The binding site on the DUF4178 domain-containing protein from Actinomycetes posed a problem of mixed chemistry. It presented a β-strand with polar backbone groups, leucines and tryptophans with nonpolar surfaces, and charged side chains of both signs, all within reach of one 90-residue minibinder. Every structure and binding effect described here was computed, and none was measured.

Target sequence: MRLTSWDGAWVDLRVLRRQTLELRAVELDRPDWSETWLLVRGEVHTAEGRHWVFREPCLTPWDAQRTGSWLRTVAEAPGPLLGDGLVFREPSLSFVLDAARDDRRLLRVHLAGAAAWTDPVSGAPLGGGVPLDVDVAGLVTAAREWDEDLERTG

Starting binder sequence: NDEEKAEEIFKLAEEVAKELSKEYGAEIEVLGAKVKGNRAFVLALMEYKGKKMIVLLTVTHPTEEGVLPQDYVRGVKKTILVVLSMVDQQ

Modelled complex:
């Protein structure tokens, strides 16, 4: 999916593939642990001109379904909702709806840890939110593209 | 080939193990890595909060195409963090 702001900023998120993680501890006579995570590729361009790419197994399949549902809910919101957000078990990625007006939604995509921008001069990671002023039509398209990625990788 | 991939995964996993050992106050030693097709296997010796464990970490992708060695190691890192979390819950 791509969320494109009126100010030229954008966030592109793709589900690359599912990966299955398995753990067996020989000393623990317990059932094997297994969990599926989605490897997400992100590409970010901010209004200030920062640009980066990340690859991170940061969403479960359930988290990804919640993302598609949340984008549609935000698109249909009858008015502004402050503090309405989507958070996940892995904190690398989260979403906030800051404002809703007419056919516009002011979103913020928060990127932390492995998903954060790293200043190439200082080497310091800088986590934070990317504000996006998005059309409702753009949100519906992004949600559809996201669900297509989930189906393609499922 | 699988041996070359396994050697790169081993080196990257050792870097991850050192980083996590420092961050969590754990002892994590990568004993070996193997690749078989779309699967990576990492064997590690872990000691954390008085618990010693040998753990087999397996990362499976649905295909070999477009999968980077770093993608397997990101999965290994997440799995190590699960082990540490399981110890913390006890």
């Amino acid at each position: 999916m791509r969320l494109t702001s009126w100010d030229g900023a954008w966030v592109d998120l793709r589900v690359l593939r599912r990966q299955t993680l398995e753990l067996r501890a020989v000393e623990l006579d317990r059932p094997d642990w297994s969990e599926t995570w989605l490897l997400v590729r992100g590409e970010v361009h901010t209004a200030e001109g920062r640009h980066w790419v990340f690859r991170e197994p940061c969403l479960t399949p359930w988290d990804a379904q919640r993302t598609g549902s949340w984008l549609r809910t935000v698109a249909e919101a009858p008015g502004p909702l402050l503090g309405d957000g989507l958070v996940f078990r892995e904190p690398s990625l989260s979403f906030v709806l800051d404002a809703a007006r007419d056919d516009r939604r002011l979103l913020r995509v928060h990127l932390a840890g492995a998903a954060a921008w790293t200043d190439p001069v200082s080497g310091a990671p800088l986590g934070g939110g990317v504000p996006l002023d998005v059309d409702v039509a753009g949100l519906v398209t992004a949600a559809r593209e996201w669900d297509e990625d989930l189906e393609r990788t499922g | 080939n699988d041996e070359e991939k396994a050697e790169e995964i081993f080196k990257l996993a050792e870097e991850v193990a050192k980083e996590l050992s420092k961050e969590y106050g754990a002892e994590i030693e990568v004993l070996g890595a193997k690749v078989k097709g779309n699967r990576a296997f990492v064997l590690a010796l872990m000691e954390y909060k008085g618990k010693k464990m040998i753990v087999l970490l397996t990362v499976t992708h649905p295909t070999e195409e477009g999968v980077l060695p770093q993608d397997y190691v990101r999965g290994v890192k997440k799995t190590i963090l699960v082990v540490l979390s399981m110890v913390d819950q006890q």

In the starting model, binder strand 4 paired with the target strand through backbone hydrogen bonds from L56, T58 and T60 to target R24, E22 and T20. Binder helix 2 lay across the neighbouring side chains. Below, residues belong to the binder unless assigned to the target.

The first candidate combined T79I and V82K in helix 2, where T79 had rested against target L23 and V82 against target W33. Its predicted affinity for the target increased. I79 reached target L21, L23 and W33, K82 stayed against target W33, and R74 gained a salt bridge to target E56. Isoleucine probably suited this nonpolar patch better than a hydroxyl-bearing threonine, although neither mutation was tested alone. Both were carried forward in the current lead.

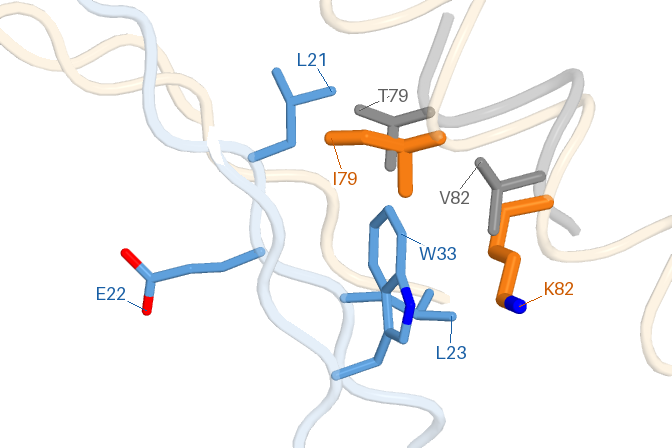
T79I and V82K are shown with target L21, E22, L23 and W33, with old side chains in gray, new ones in orange and target residues in blue. Throughout, dashed lines are the polar contacts of just the one model drawn; some don't hold up in repeat predictions, and the text doesn't count them.

The next candidate carried L56H, D71M and K78L. L56 had paired with target R24. In helix 2, D71 had formed salt bridges with target R17 and R55, while K78 had lain along target L21, W37 and P57 and bridged to target E90. Against the current lead, these mutations were predicted to leave a far poorer binder. No reliable pose emerged, so the cause remained uncertain, but removing charges that complemented the target was a plausible contributor.

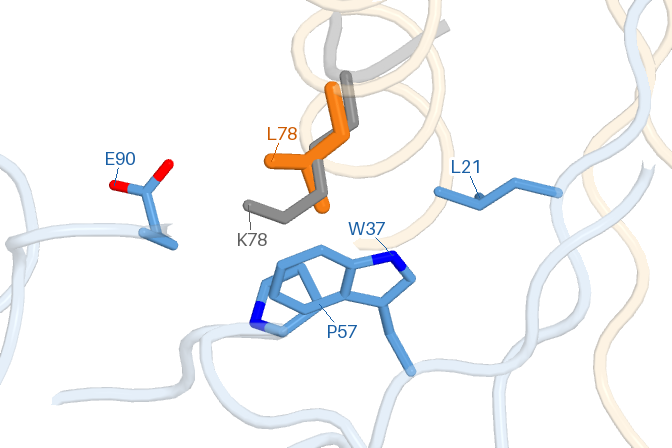
K78L is shown with target L21, W37, P57 and E90.

M53Y and V59M altered strands 3 and 4. M53 had made no persistent contact, whereas V59 had touched target Q19 and L21. After these mutations, computed affinity was much lower. Neither new side chain held a stable contact with the target. The longer, flexible methionine may have fitted the paired strands less well than β-branched valine, though an effect of Y53 could not be excluded.

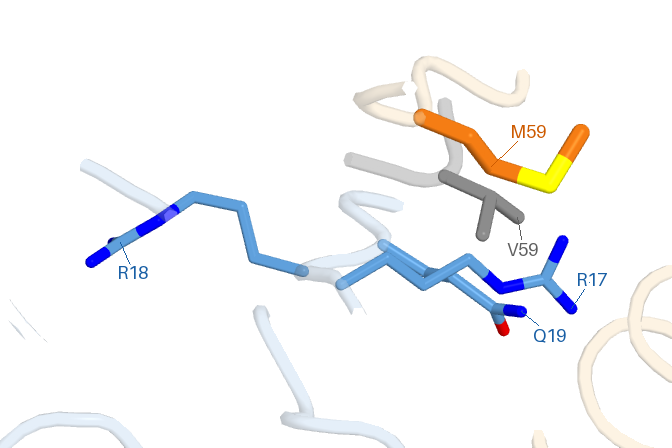
V59M is shown with target R17, R18 and Q19, with the old binder superimposed on the new pose.

D71W replaced the helix 2 aspartate that had bridged to target R17 and R55 and touched target L39. With this mutation, the binder was expected to bind far less avidly. W71 lay against target L39 and R55 and hydrogen-bonded to the latter's backbone, but the salt bridges vanished, and loop residues G66, V67 and L68 lost contacts with the same arginines. Aromatic bulk apparently could not replace a small acidic group between positive charges.

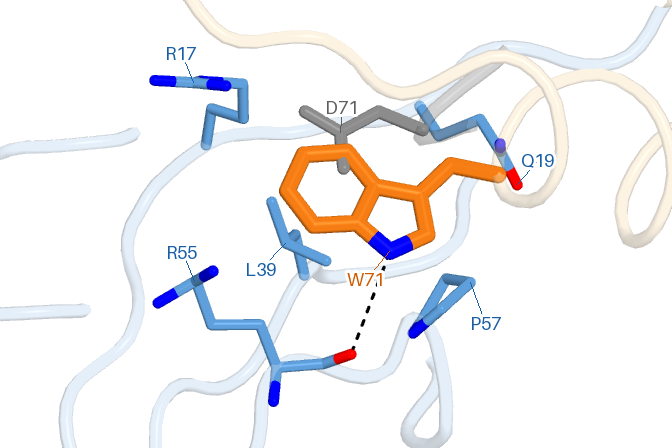
D71W is shown with target R17, Q19, L39, R55 and P57.

Another candidate joined V67T in the loop with R74N and I79Y in helix 2. V67 had touched target R17, R74 had engaged target E56 and P57, and I79 had sat among target L21, L23 and W33. Modelled affinity decreased sharply, and the binder could not be placed with confidence. Tyrosine may have crowded the nonpolar patch, or asparagine may have been too short, but no contacts were available to test either idea.

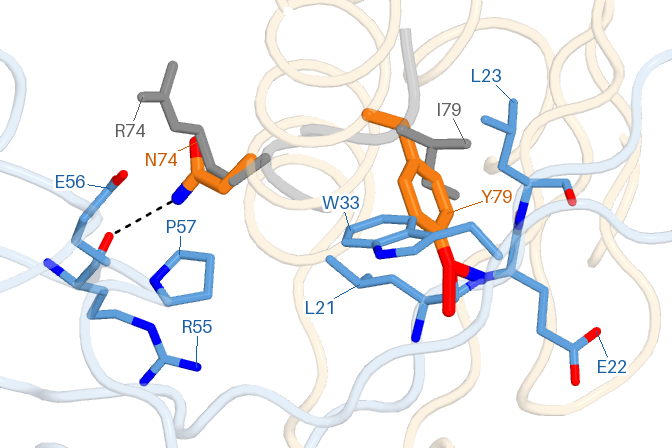
I79Y and R74N are shown with target L21, E22, L23, W33, R55, E56 and P57.

D71Q and M86F both fell in helix 2, where D71 had paired with target R17 and R55 and M86 had only grazed target L23. The pair was predicted to make a much poorer binder than the current lead. F86 gained contacts with target L23, R30 and W33, while Q71 kept a backbone hydrogen bond with target Q19 but formed no salt bridge. As with D71W, loss of the negative charge was the likely cause, although F86 might have contributed.

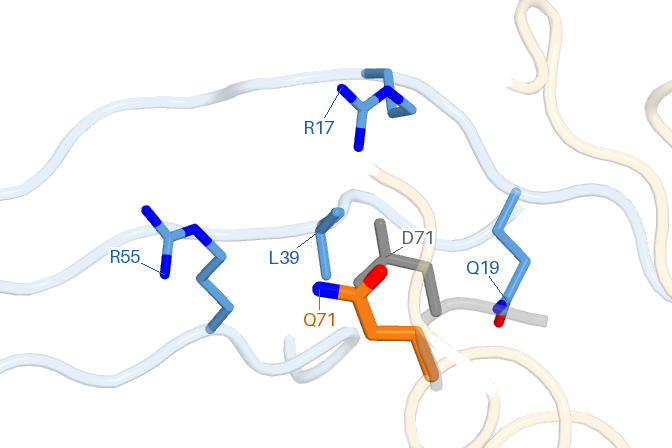
D71Q is shown with target R17, Q19, L39 and R55.

P62E changed the loop residue just after strand 4, where proline had leaned on target R17. After this mutation, predicted affinity was higher. E62 kept that contact, reached target T153 and formed hydrogen bonds with the backbone of target R18, including a backbone-to-backbone link. Proline lacks an amide hydrogen and restricts the chain, so replacing it probably let the strand pairing extend. P62E entered the current lead.

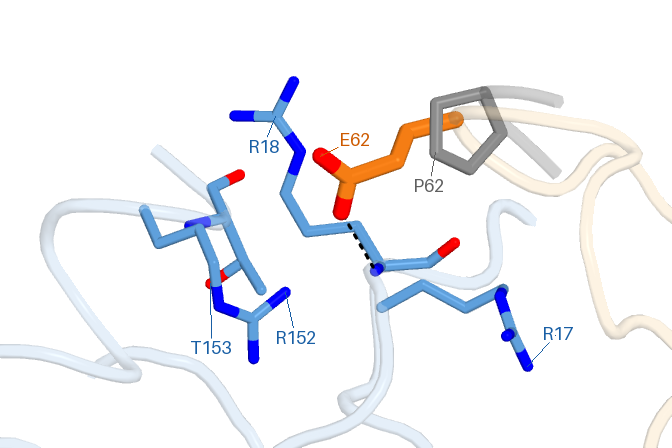
P62E is shown with target R17, R18, R152 and T153.

E14Q removed a charge from helix 1, at a position with no lasting target contact. The binder was expected to bind about as before. Q14 also stayed clear of the target, which presumably explained the indifference, and the mutation was not retained.

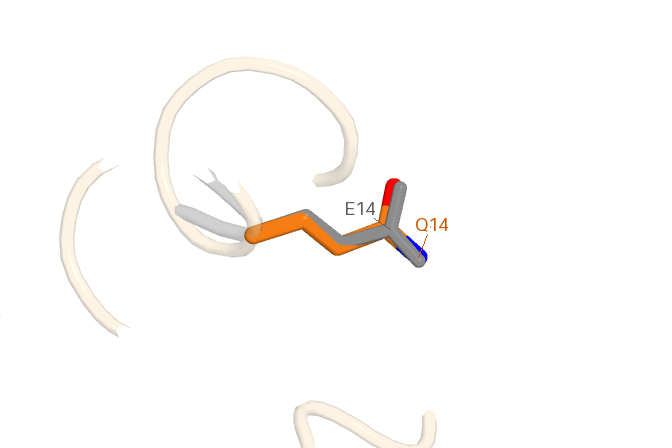
E14Q is shown with no target residue near enough to be drawn.

H61T, D71Y and K78Y were then combined. H61 in strand 4 had contacted target R17 and hydrogen-bonded to target Q19, while D71 and K78 had supplied salt bridges to target R17, R55 and E90. The variant's computed affinity fell steeply, and no dependable pose was obtained. Exchanging complementary charges for bulky rings was a reasonable suspect, but the individual effects were unresolved.

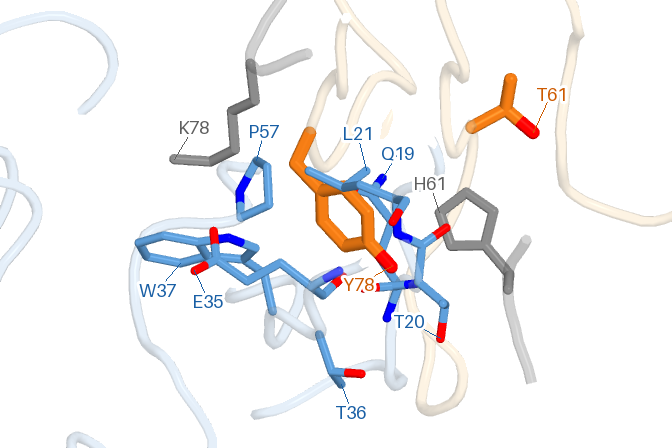
K78Y and H61T are shown with target Q19, T20, L21, E35, T36, W37 and P57, with the variant superimposed on the earlier design's pose.

H61F by itself replaced the histidine that had engaged target R17 and Q19. Against the current lead, it was predicted to leave binding essentially unchanged. F61 touched both residues and added target L39, but gave up the hydrogen bond, and D71 lost its salt bridge to target R17. Added nonpolar contact seemed to balance the polar losses, and the current lead kept H61.

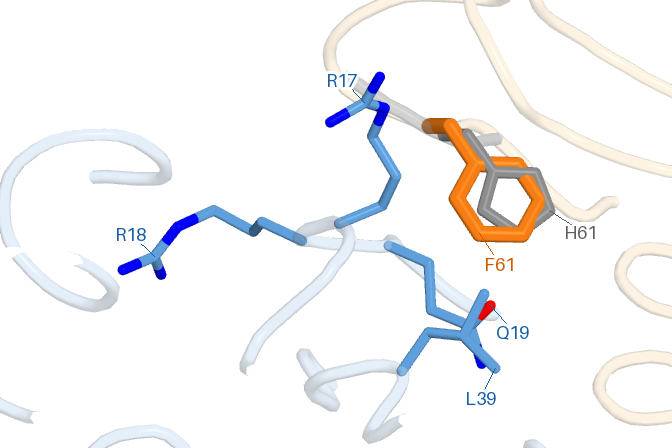
H61F is shown with target R17, R18, Q19 and L39.

The next candidate paired I54L in a loop with K82R in helix 2. I54 had made a backbone hydrogen bond with target E27, and K82 had rested on target W33. After these mutations, modelled affinity was lower. L54 bonded instead to the backbone of target V26, while R82 stayed on target W33 but lay near target R89. Either the shifted loop bond or repulsion between the arginines could have been responsible.

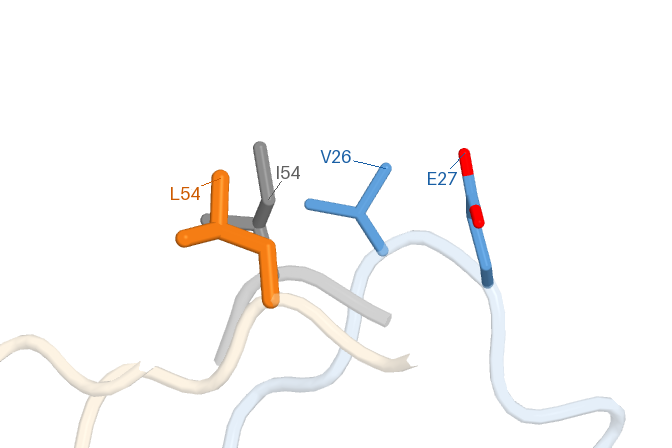
I54L is shown with target V26 and E27.

L56Q and H61A changed strand 4, where L56 had paired with target R24 and H61 had engaged target R17 and Q19. With them, the binder was expected to bind less avidly. Q56 preserved the backbone pairing, but A61 merely brushed target R17 and R18, and E62 lost its packing against target R17. Since phenylalanine had been tolerated at position 61, the missing ring was a likelier cause than the missing hydrogen bond, though Q56 may have shared the blame.

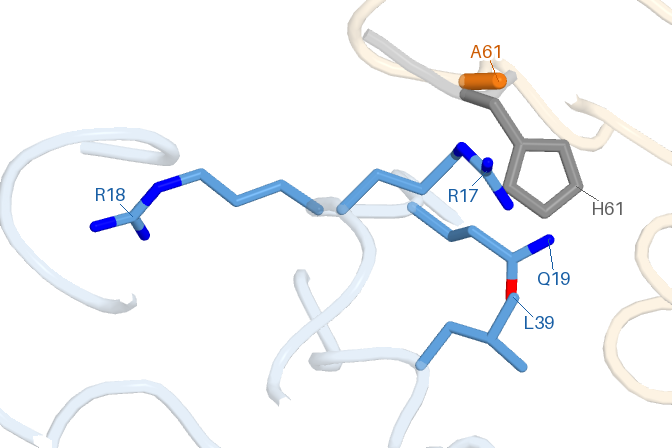
H61A is shown with target R17, R18, Q19 and L39.

Y72N, R74P and K78N all lay in helix 2. Y72 had made no persistent contact, R74 had bridged to target E56, and K78 had engaged target L21, W37, P57 and E90. Predicted affinity decreased greatly. P74 still touched target P57, but N78 scarcely reached target L21 and P57, and the salt bridges from both positions were gone. Shorter, uncharged side chains probably could not span this surface, and proline may also have distorted the helix.

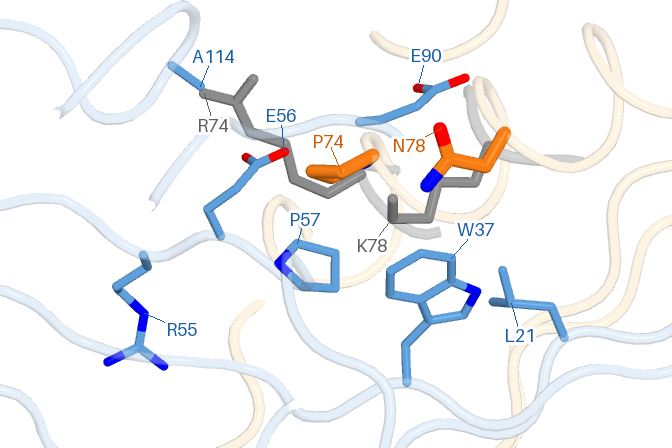
K78N and R74P are shown with target L21, W37, R55, E56, P57, E90 and A114.

A further candidate combined L56Q with R74M and M86E. L56 had paired with target R24, R74 had engaged target E56 and P57, and M86 had lightly touched target L23 and R30. The set was predicted to leave a poorer binder than the current lead. Q56 kept its pairing, M74 lay on target R55 and P57 without a salt bridge, and E86 only skimmed target R30. Backbone hydrogen bonds linking I54 to target E27 and G66 to target R55 also disappeared. These polar losses may have mattered, but no single mutation could be blamed.

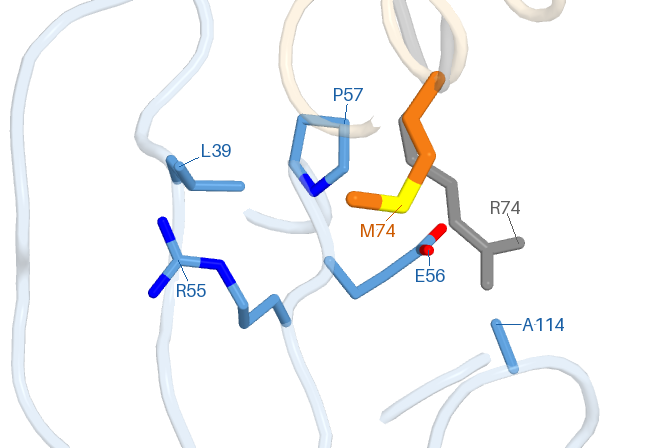
R74M is shown with target L39, R55, E56, P57 and A114.

M53L, V55P and H61F spanned strand 3, the following loop and strand 4. M53 had grazed target E27, V55 had rested on target L23 and A25, and H61 had engaged target R17 and Q19. After these mutations, computed affinity was higher. L53 settled against target E27 and L28, P55 made only faint contact with target L23, R24 and A25, and F61 again reached target L39. H61F alone had been neutral, so the gain seemed to require at least one of its companions. All three joined the current lead.

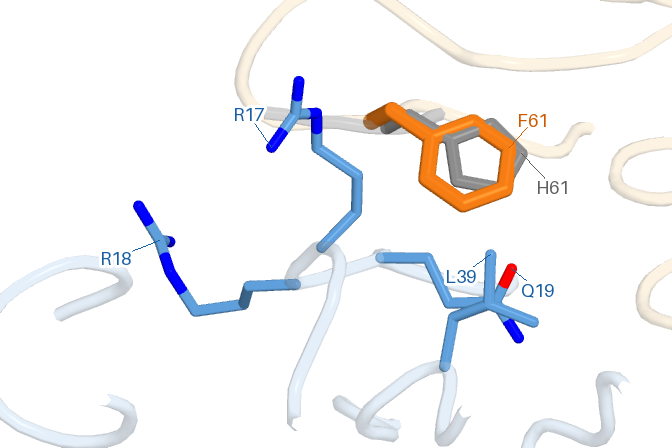
H61F is shown with target R17, R18, Q19 and L39.

L53M restored methionine in strand 3, where leucine had contacted target E27 and L28. The binder was expected to bind much as before. M53 made the same contacts, and the current lead kept L53. Leucine therefore appeared dispensable, which pointed indirectly to V55P, alone or with F61, as the source of the preceding gain. The sparse contacts of P55 did not explain this, although proline might have stiffened the loop in a useful shape.

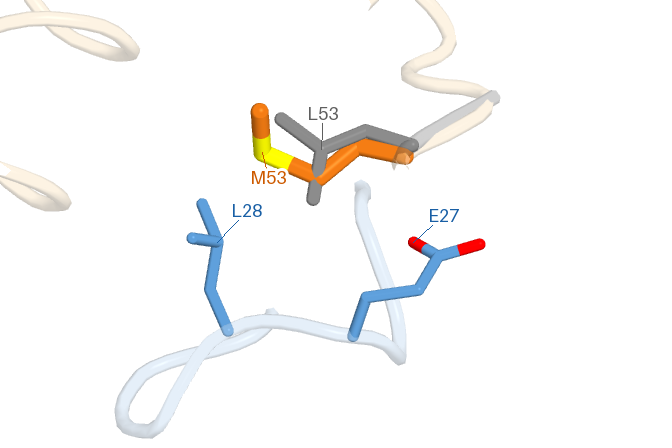
L53M is shown with target E27 and L28.

The best design overall carried M53L, V55P, H61F, P62E, T79I and V82K. It had a confidently modelled interface and was predicted to bind far better than the starting binder.

Final binder sequence: NDEEKAEEIFKLAEEVAKELSKEYGAEIEVLGAKVKGNRAFVLALMEYKGKKLIPLLTVTFETEEGVLPQDYVRGVKKIILKVLSMVDQQ

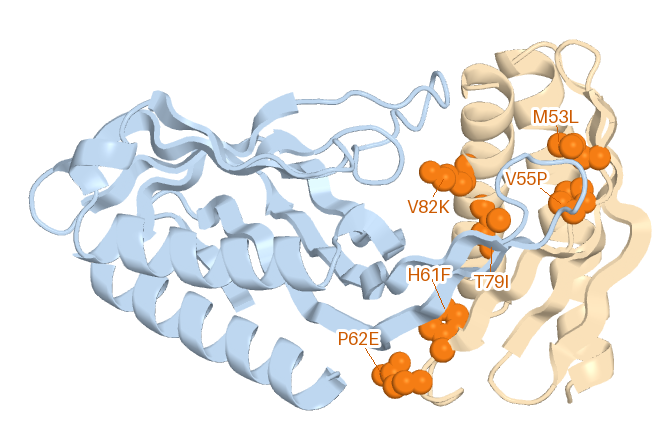
The final complex is shown with the target in pale blue, the binder in pale orange and the side chains that differ from the start as orange spheres.

Taken together, the predictions favored a binder that paired its backbone with the target strand through positions 56, 58 and 60 and continued to target R18, with glutamate rather than proline at 62. Along that strand, the preferred designs had a compact valine at 59 and a ring, histidine or phenylalanine, at 61. Proline appeared useful at 55, and position 53 accepted leucine or methionine.

On helix 2, the predictions favored aspartate at 71 near target R55, arginine at 74 beside target P57, and lysine at 78, whose long chain crossed target L21 and W37 while its charge met target E90. Isoleucine at 79, introduced together with lysine at 82, covered the patch formed by target L21, L23 and W33. The changes to avoid were those that removed the charges at 71, 74 or 78, since every such candidate had lower predicted affinity, although only position 71 was tested alone. Small side chains at 61, glutamine at 56, methionine at 59, tyrosine at 79 and arginine at 82 were also disfavored, on the weaker evidence of combined mutations.